The binder covers a broad, largely hydrophobic surface of a PilZ domain-containing protein from Pseudomonas: an exposed β-strand edge, the nonpolar side chains beside it, and flanking helices and loops. Nothing here was measured in a lab; the structures are predicted and every effect is called by computation.

Target sequence: MSEHNVLSSEELDFIRQIFSSQLSGKPLHASAVKVEGGALADTLLGRLGQHARLNLEAHLDNYHMSFPLHLVEDELHSLQLELGAPDIYEDGATRRPWRLSLKKPLVLLDHTGAATDLRVHELAPDSLLVGRRGKAALPDDFVLWLPLPKQEPLQVSARRIRQASGQRVAYSLQFEDGEDGERIRQFIFEQYRQQNPQLQASS

Starting binder, a 76-residue minibinder: SITIRLVYPIPPGSPMEDEVKIVLGEYLEKHGFDAEKELKNPRLAFVVDIEAEDENDPEVQEFIRLLDEFFSKLLQ

Folding the sequences together gives this model.
Amino acid sequence: MSEHNVLSSEELDFIRQIFSSQLSGKPLHASAVKVEGGALADTLLGRLGQHARLNLEAHLDNYHMSFPLHLVEDELHSLQLELGAPDIYEDGATRRPWRLSLKKPLVLLDHTGAATDLRVHELAPDSLLVGRRGKAALPDDFVLWLPLPKQEPLQVSARRIRQASGQRVAYSLQFEDGEDGERIRQFIFEQYRQQNPQLQASS
Amino acid sequence: SITIRLVYPIPPGSPMEDEVKIVLGEYLEKHGFDAEKELKNPRLAFVVDIEAEDENDPEVQEFIRLLDEFFSKLLQ
């Protein structure tokens, strides 16, 4: 008894792959772990992200990575744990995520896209180290645009934390959109590999 | 407020470890890492950080119970 008006398992998988890729803008088989659906998973789907963060921690040779996981549902009601860009923690005395030191500082832009005199010397997932050319004091807070290579500039809201050495000030970052923080973590992660060639694939 | 950290280790040799190593390996290779080398002997865990005012809040405790149940099933 064939039910030709019902899609086969293979046809459903193919349709899932096409729609998930097109709707999410992400490859279907990259960065996601399948999970069983059900009432429990549906309940957790609504509550994660509001008051809790889910991560995959991978402890490797001399460092570990903490990958944010997002519990998402595709159009076929399959649940997945989708990986975001990780925070990187090197072994050592510090317990904070790895901070990208920028040999060529990123120049913050104003709302018209014009360069300001504020320069980002270090970038972390939730903070900036900013310097200014000249002797003017750095602001207590600002809303400016961070130019990330090969992307649209990212609007960042920053609040002063502390004075640092070299006439530089550390700022905390506030994100209204979780995707904006992801863009920063992705940039840092890509730079981490470039600054640590011993981690590259052998040729 | 306080942060409550729940750790759910992924058992070595488990089906979930196998699946996570595949997904993580593809992610690492897309970014130029040697995934085979990096993932030879990883220690993997799911970790949930809960922001709460009071860890004894009945709603927080119920959420923890649901998370424990979810990961117990996921890691079978």

The binder's second strand pairs with the target strand leading up to His59. Its first helix lies over target Val33, Phe67 and Phe189, and its third helix meets target Leu40 and Leu44. Each step edits the incumbent, the best design so far.

## Step 1: L24E/F46T/E51Q

The calculation disfavors this set. In the binder's first helix, Leu24 rests against target Phe67, whereas Glu24 finds no steady partner. On the strand, Thr46 keeps Phe46's contact with target Leu69 but loses Leu56, while Gln51 retains the backbone hydrogen bond to target His51. The binder also shifts. Replacing two hydrophobic side chains with polar ones is the likely cost.

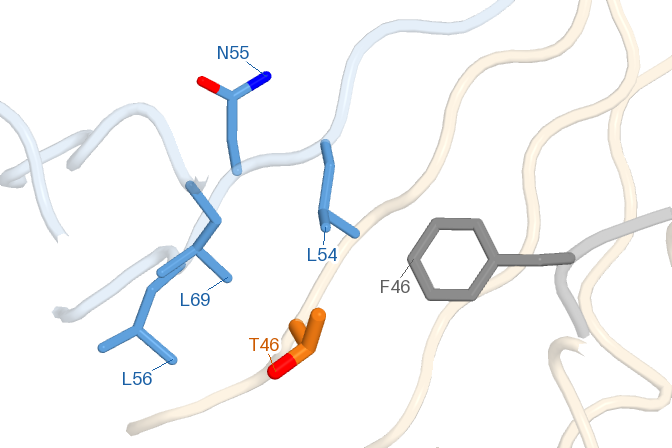
F46T near target Leu56 and Leu69, with the old binder laid onto the new pose; in close-ups, old side chains are gray, new ones orange and target residues blue. The close-ups each come from a single predicted structure, whose polar contacts are dashed; the text counts only contacts that most of the models share.

## Step 2: E19P/K37Y/V47A

These edits are strongly disfavored, and the model cannot place the binder reliably. In the incumbent, binder Glu19 touches target Val33 and hydrogen-bonds to the Lys34 backbone, Val47 lies against target Glu57, and Lys37 only grazes target Gln198. Proline can disrupt a helix and alanine suits a strand less than valine does, so the binder's own structure may suffer.

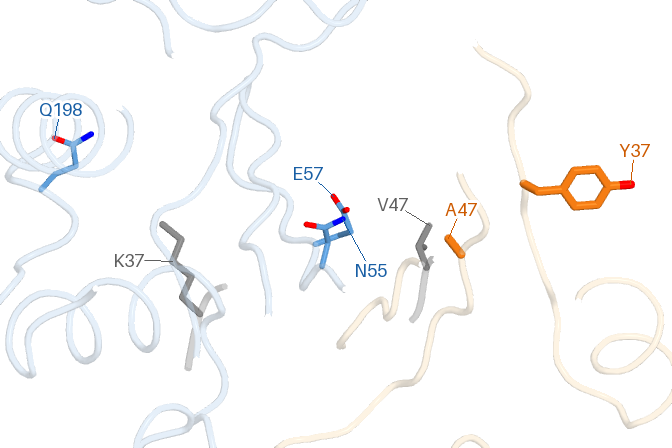
V47A and K37Y with target Asn55, Glu57 and Gln198.

## Step 3: V23Y/K37H/L44F

This combination is heavily disfavored and leaves no dependable model of the complex. Binder Val23 had nestled against target Ser31, Ala32 and Val33, and binder Leu44 against target Ala58. Aromatic rings may be too bulky there, although a contribution from His37 in the second helix cannot be excluded.

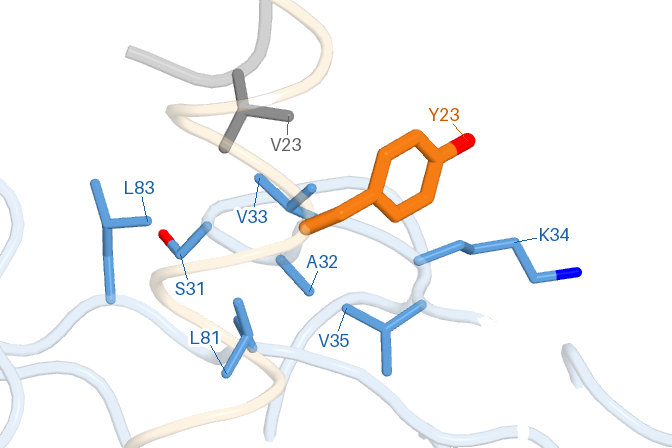
V23Y, laid onto the earlier pose, near target Ser31, Ala32 and Val33.

## Step 4: L24K/L66I/F70L

The trio is disfavored by the calculation. Binder Lys24 still reaches target Phe67 and adds Ala58. In the third helix, Phe70 had covered target Leu40, Ala41 and Leu44, but Leu70 meets Ile15 instead, and Ile66 trades target Leu40 for Val6, Leu7 and Leu44. The first helix loses target Val33 as well. The new contacts with the target's N-terminal segment apparently do not make up for those lost.

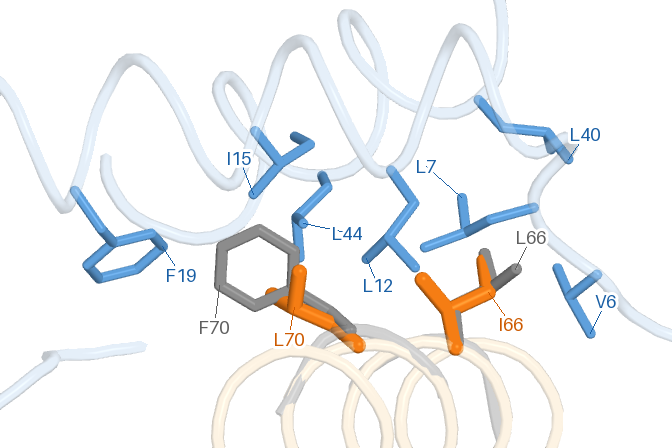
F70L and L66I with target Val6, Leu7, Ile15, Leu40 and Leu44, the old binder laid onto the new pose.

## Step 5: V48W/E51K

The calculation strongly disfavors this pair and yields no trustworthy binding arrangement. Both edits sit on the pairing strand, where binder Val48 only brushes target Ala52, Arg53 and Leu54, and Glu51 bonds to the target His51 backbone. Tryptophan could crowd the junction, or the charge reversal could be unwelcome near target Arg53.

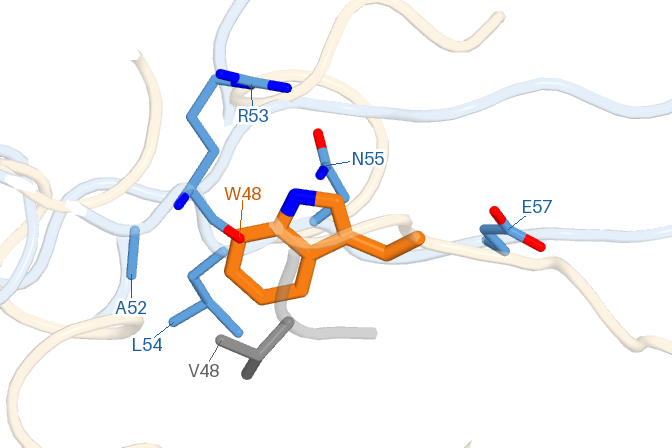
V48W, laid onto the earlier pose, beside target Ala52, Arg53 and Leu54.

## Step 6: R43N/A45Y/D49L

The calculation is indifferent to these edits, so the incumbent stays. All three strand positions keep their backbone hydrogen bonds, to target His59, Glu57 and Arg53 respectively. Asn43 gives up arginine's packing against His59, while Tyr45 now lies across Glu57 and His59. Backbone pairing can accommodate varied side chains, which probably explains the tolerance.

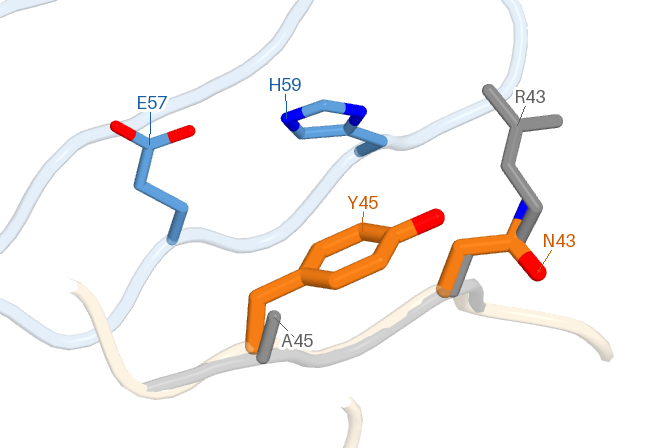
A45Y and R43N with target Glu57 and His59.

## Step 7: R5K/E19K/L66Y

This set is neither favored nor disfavored, and is not kept. Binder Arg5's salt bridge to target Glu57 disappears, as do Glu19's contacts with target Val33 and Lys34 and Leu66's with target Leu40. None of the replacements finds a steady partner. Either those contacts are dispensable, or a new salt bridge from binder Glu59 to target Arg47 helps offset them.

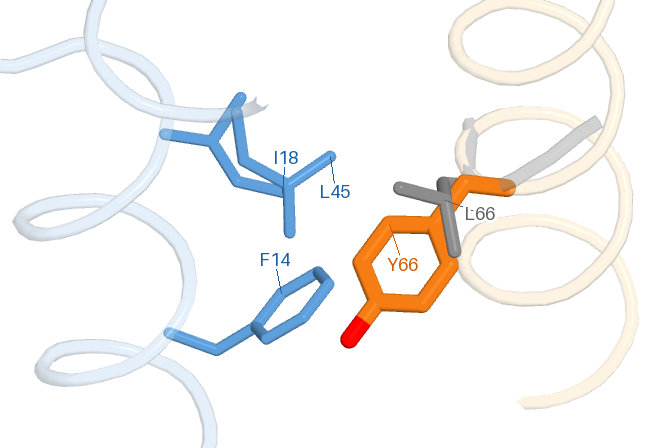
L66Y with target Phe14, Ile18 and Leu45, the old binder laid onto the new pose.

## Step 8: V23I/R43E/D49E

Here the result is strongly disfavored. The binder shifts, and Ile23 meets target Leu83 in place of the Ser31–Val33 stretch that valine touched. Binder Glu49 keeps the backbone bond to target Arg53, but Glu43 loses the one to His59. Repulsion between Glu43 and nearby target Glu57 is plausible, as is a poorer fit for isoleucine.

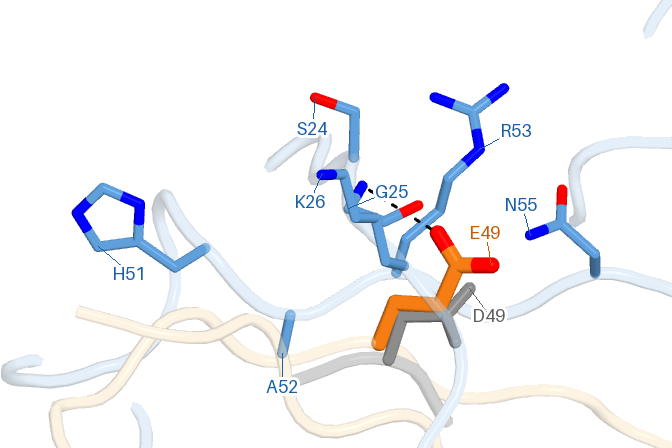
D49E near target His51, Arg53 and Asn55, with the old binder laid onto the new pose.

## Step 9: E19Q/D34N

The calculation favors this pair, which becomes the incumbent. Binder Gln19 still touches target Val33 but loses the hydrogen bond to the Lys34 backbone. In the loop after the first helix, Asn34 no longer holds Asp34's backbone bond to target Leu199. These contacts do not explain the gain. Shedding two negative charges may help against a target rich in acidic residues.

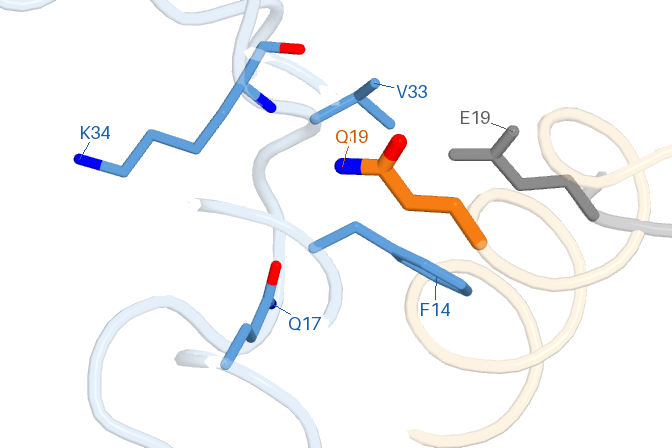
E19Q with target Phe14, Gln17, Val33 and Lys34.

## Step 10: I22L/R43E/D49E

Against the new incumbent, this set is heavily disfavored, with no reliable placement of the binder. Binder Ile22 had no steady target contact, Arg43 lay against target His59, and Asp49 formed a salt bridge with target Arg53. R43E/D49E has now appeared in two large setbacks. Since step 6 tolerated other replacements at both positions, suspicion falls on the glutamates, singly or together.

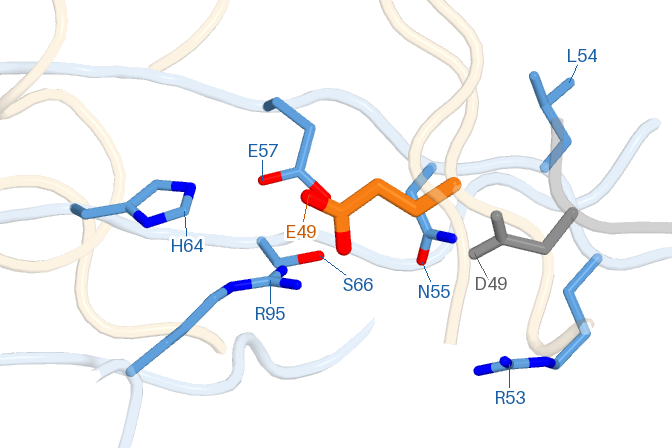
D49E, laid onto the earlier pose, near target Arg53, Asn55 and Glu57.

## Step 11: E38D/R43L/F46Y

The calculation strongly disfavors these edits and cannot settle on a complex. Binder Glu38 had leaned on target Tyr63, Arg43 on His59, and Phe46 on Leu56 and Leu69. Tyrosine may force a hydroxyl into that leucine patch, and aspartate is shorter and less helix-friendly than glutamate, but no single cause is isolated.

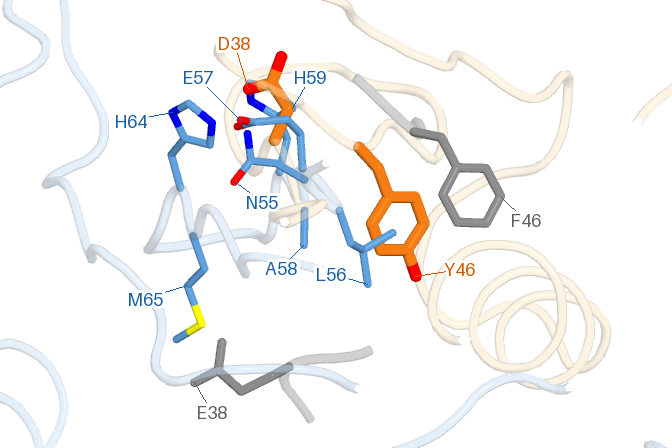
F46Y and E38D, laid onto the earlier pose, with target Leu56, Ala58, His59 and Met65.

## Step 12: V23L/V47A/F70I

Although every replacement is nonpolar, the set is strongly disfavored and the binder's position becomes uncertain. Binder Val23 had fitted between the target's Ser31–Val33 loop and Leu83, Val47 against Glu57, and Phe70 against Val35, Leu40 and Leu44. Shape seems to matter along with hydrophobicity, though all three edits share the suspicion.

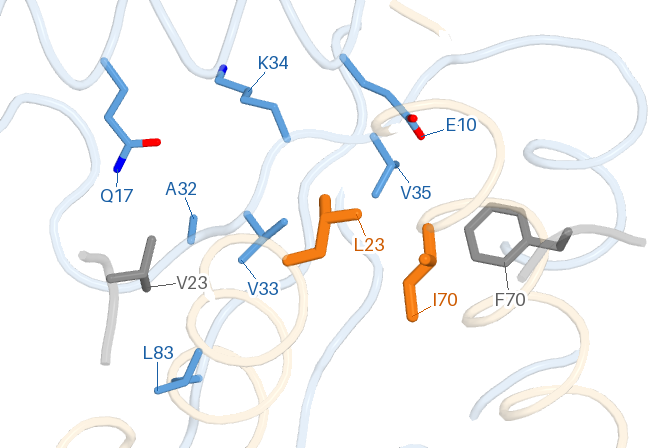
V23L and F70I, laid onto the earlier pose, near target Ala32, Val33, Val35 and Leu83.

## Step 13: E26L/P42F/V48I

The calculation treats this as a tie, leaving the incumbent in place. Three binder positions that had only skimmed the target now pack against it: Leu26 on target Ser31, Phe42 on Ala58, His59 and Leu60, and Ile48 on Leu54. Binder Leu28 meanwhile loses target Met65. Extra contact at these margins brings no net predicted benefit.

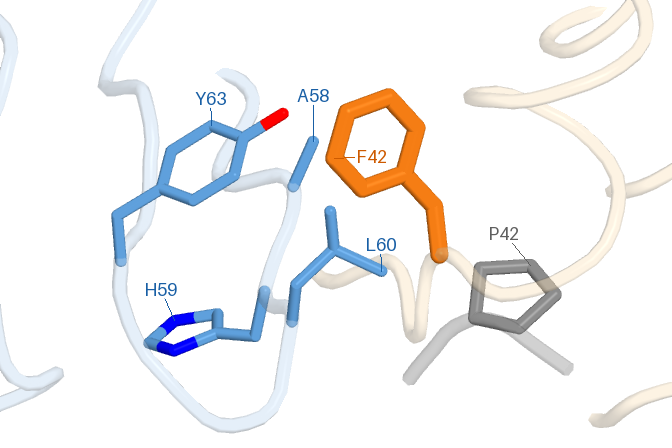
P42F with target Ala58, His59, Leu60 and Tyr63.

## Step 14: Q19V/V23I

This first-helix pair is disfavored by the calculation. Binder Val19 meets target Leu23 where Gln19 met Val33. Ile23 keeps target Leu83 and adds Gln22, but leaves the Ser31–Val33 loop, as in step 8. Binder Met16 also loses target Val33, so the helix's weaker hold on that loop is a reasonable explanation.

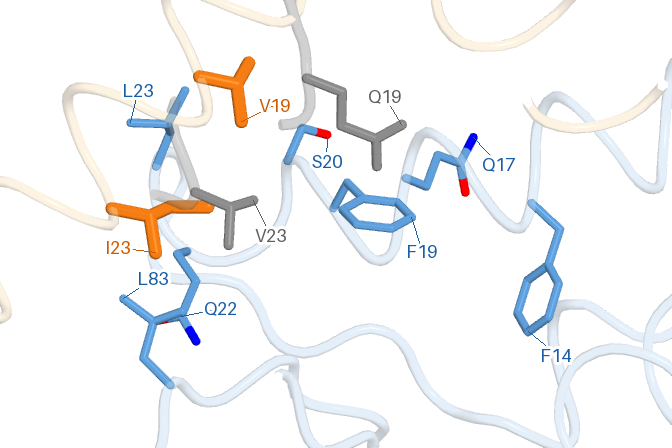
V23I and Q19V with target Gln22, Leu23 and Leu83.

## Step 15: E38L/F63L/L66E

These edits are favored by the calculation and carried forward. Binder Leu38 exchanges glutamate's contact with target Tyr63 for packing on Leu60 and Leu199. In the third helix, Leu63 keeps target Arg47 but gives up phenylalanine's contacts with Leu44 and Ala52. Binder Glu66 still touches target Leu40 and adds a salt bridge to Arg47. Matching leucine to a nonpolar patch and an acid to an arginine plausibly helps, though the credit belongs to the set.

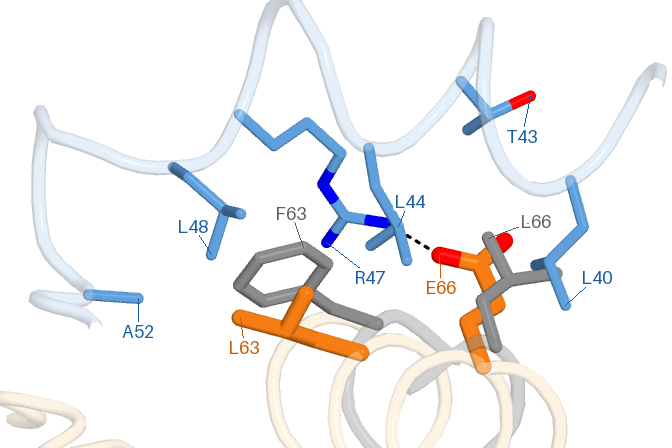
F63L and L66E with target Leu40, Leu44, Arg47 and Ala52.

## What the predictions favor

The best design carries E19Q/D34N/E38L/F63L/L66E. It is strongly favored over the start, and its interface is predicted with confidence.

Final binder: SITIRLVYPIPPGSPMEDQVKIVLGEYLEKHGFNAEKLLKNPRLAFVVDIEAEDENDPEVQELIRELDEFFSKLLQ

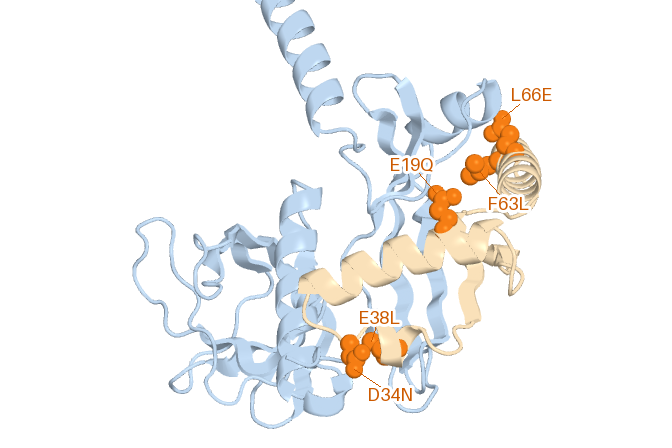
The final complex, with the target pale blue, the binder pale orange and side chains that differ from the start as orange spheres.

Because edits always came in groups, preferences at single positions are inferences. The predictions favor an intact binder strand, Arg43 through Glu51, paired with target His51–His59. Keep Phe46 against target Leu56 and Leu69, and Val47 against Glu57.

In the binder's first helix, they favor compact Val23 at the target's Ser31–Val33 loop, nonpolar Leu24 on Phe67, and neutral Gln19 beside Val33. Binder Tyr27, His31 and Phe33 cover target Phe189, though they were never varied. Further along, the preferred design has Asn34 and Leu38 at target Leu199, Leu63 and acidic Glu66 at target Arg47, and aromatic Phe70 over target Val35, Leu40 and Leu44.

Avoid enlarging binder Val23, replacing Phe46 or Phe70, trimming Val47 to alanine, putting proline in the first helix, or combining glutamates at 43 and 49. Bulky rings at 44 and 48 are also suspect, and added packing at the margins should not be expected to raise predicted affinity on its own.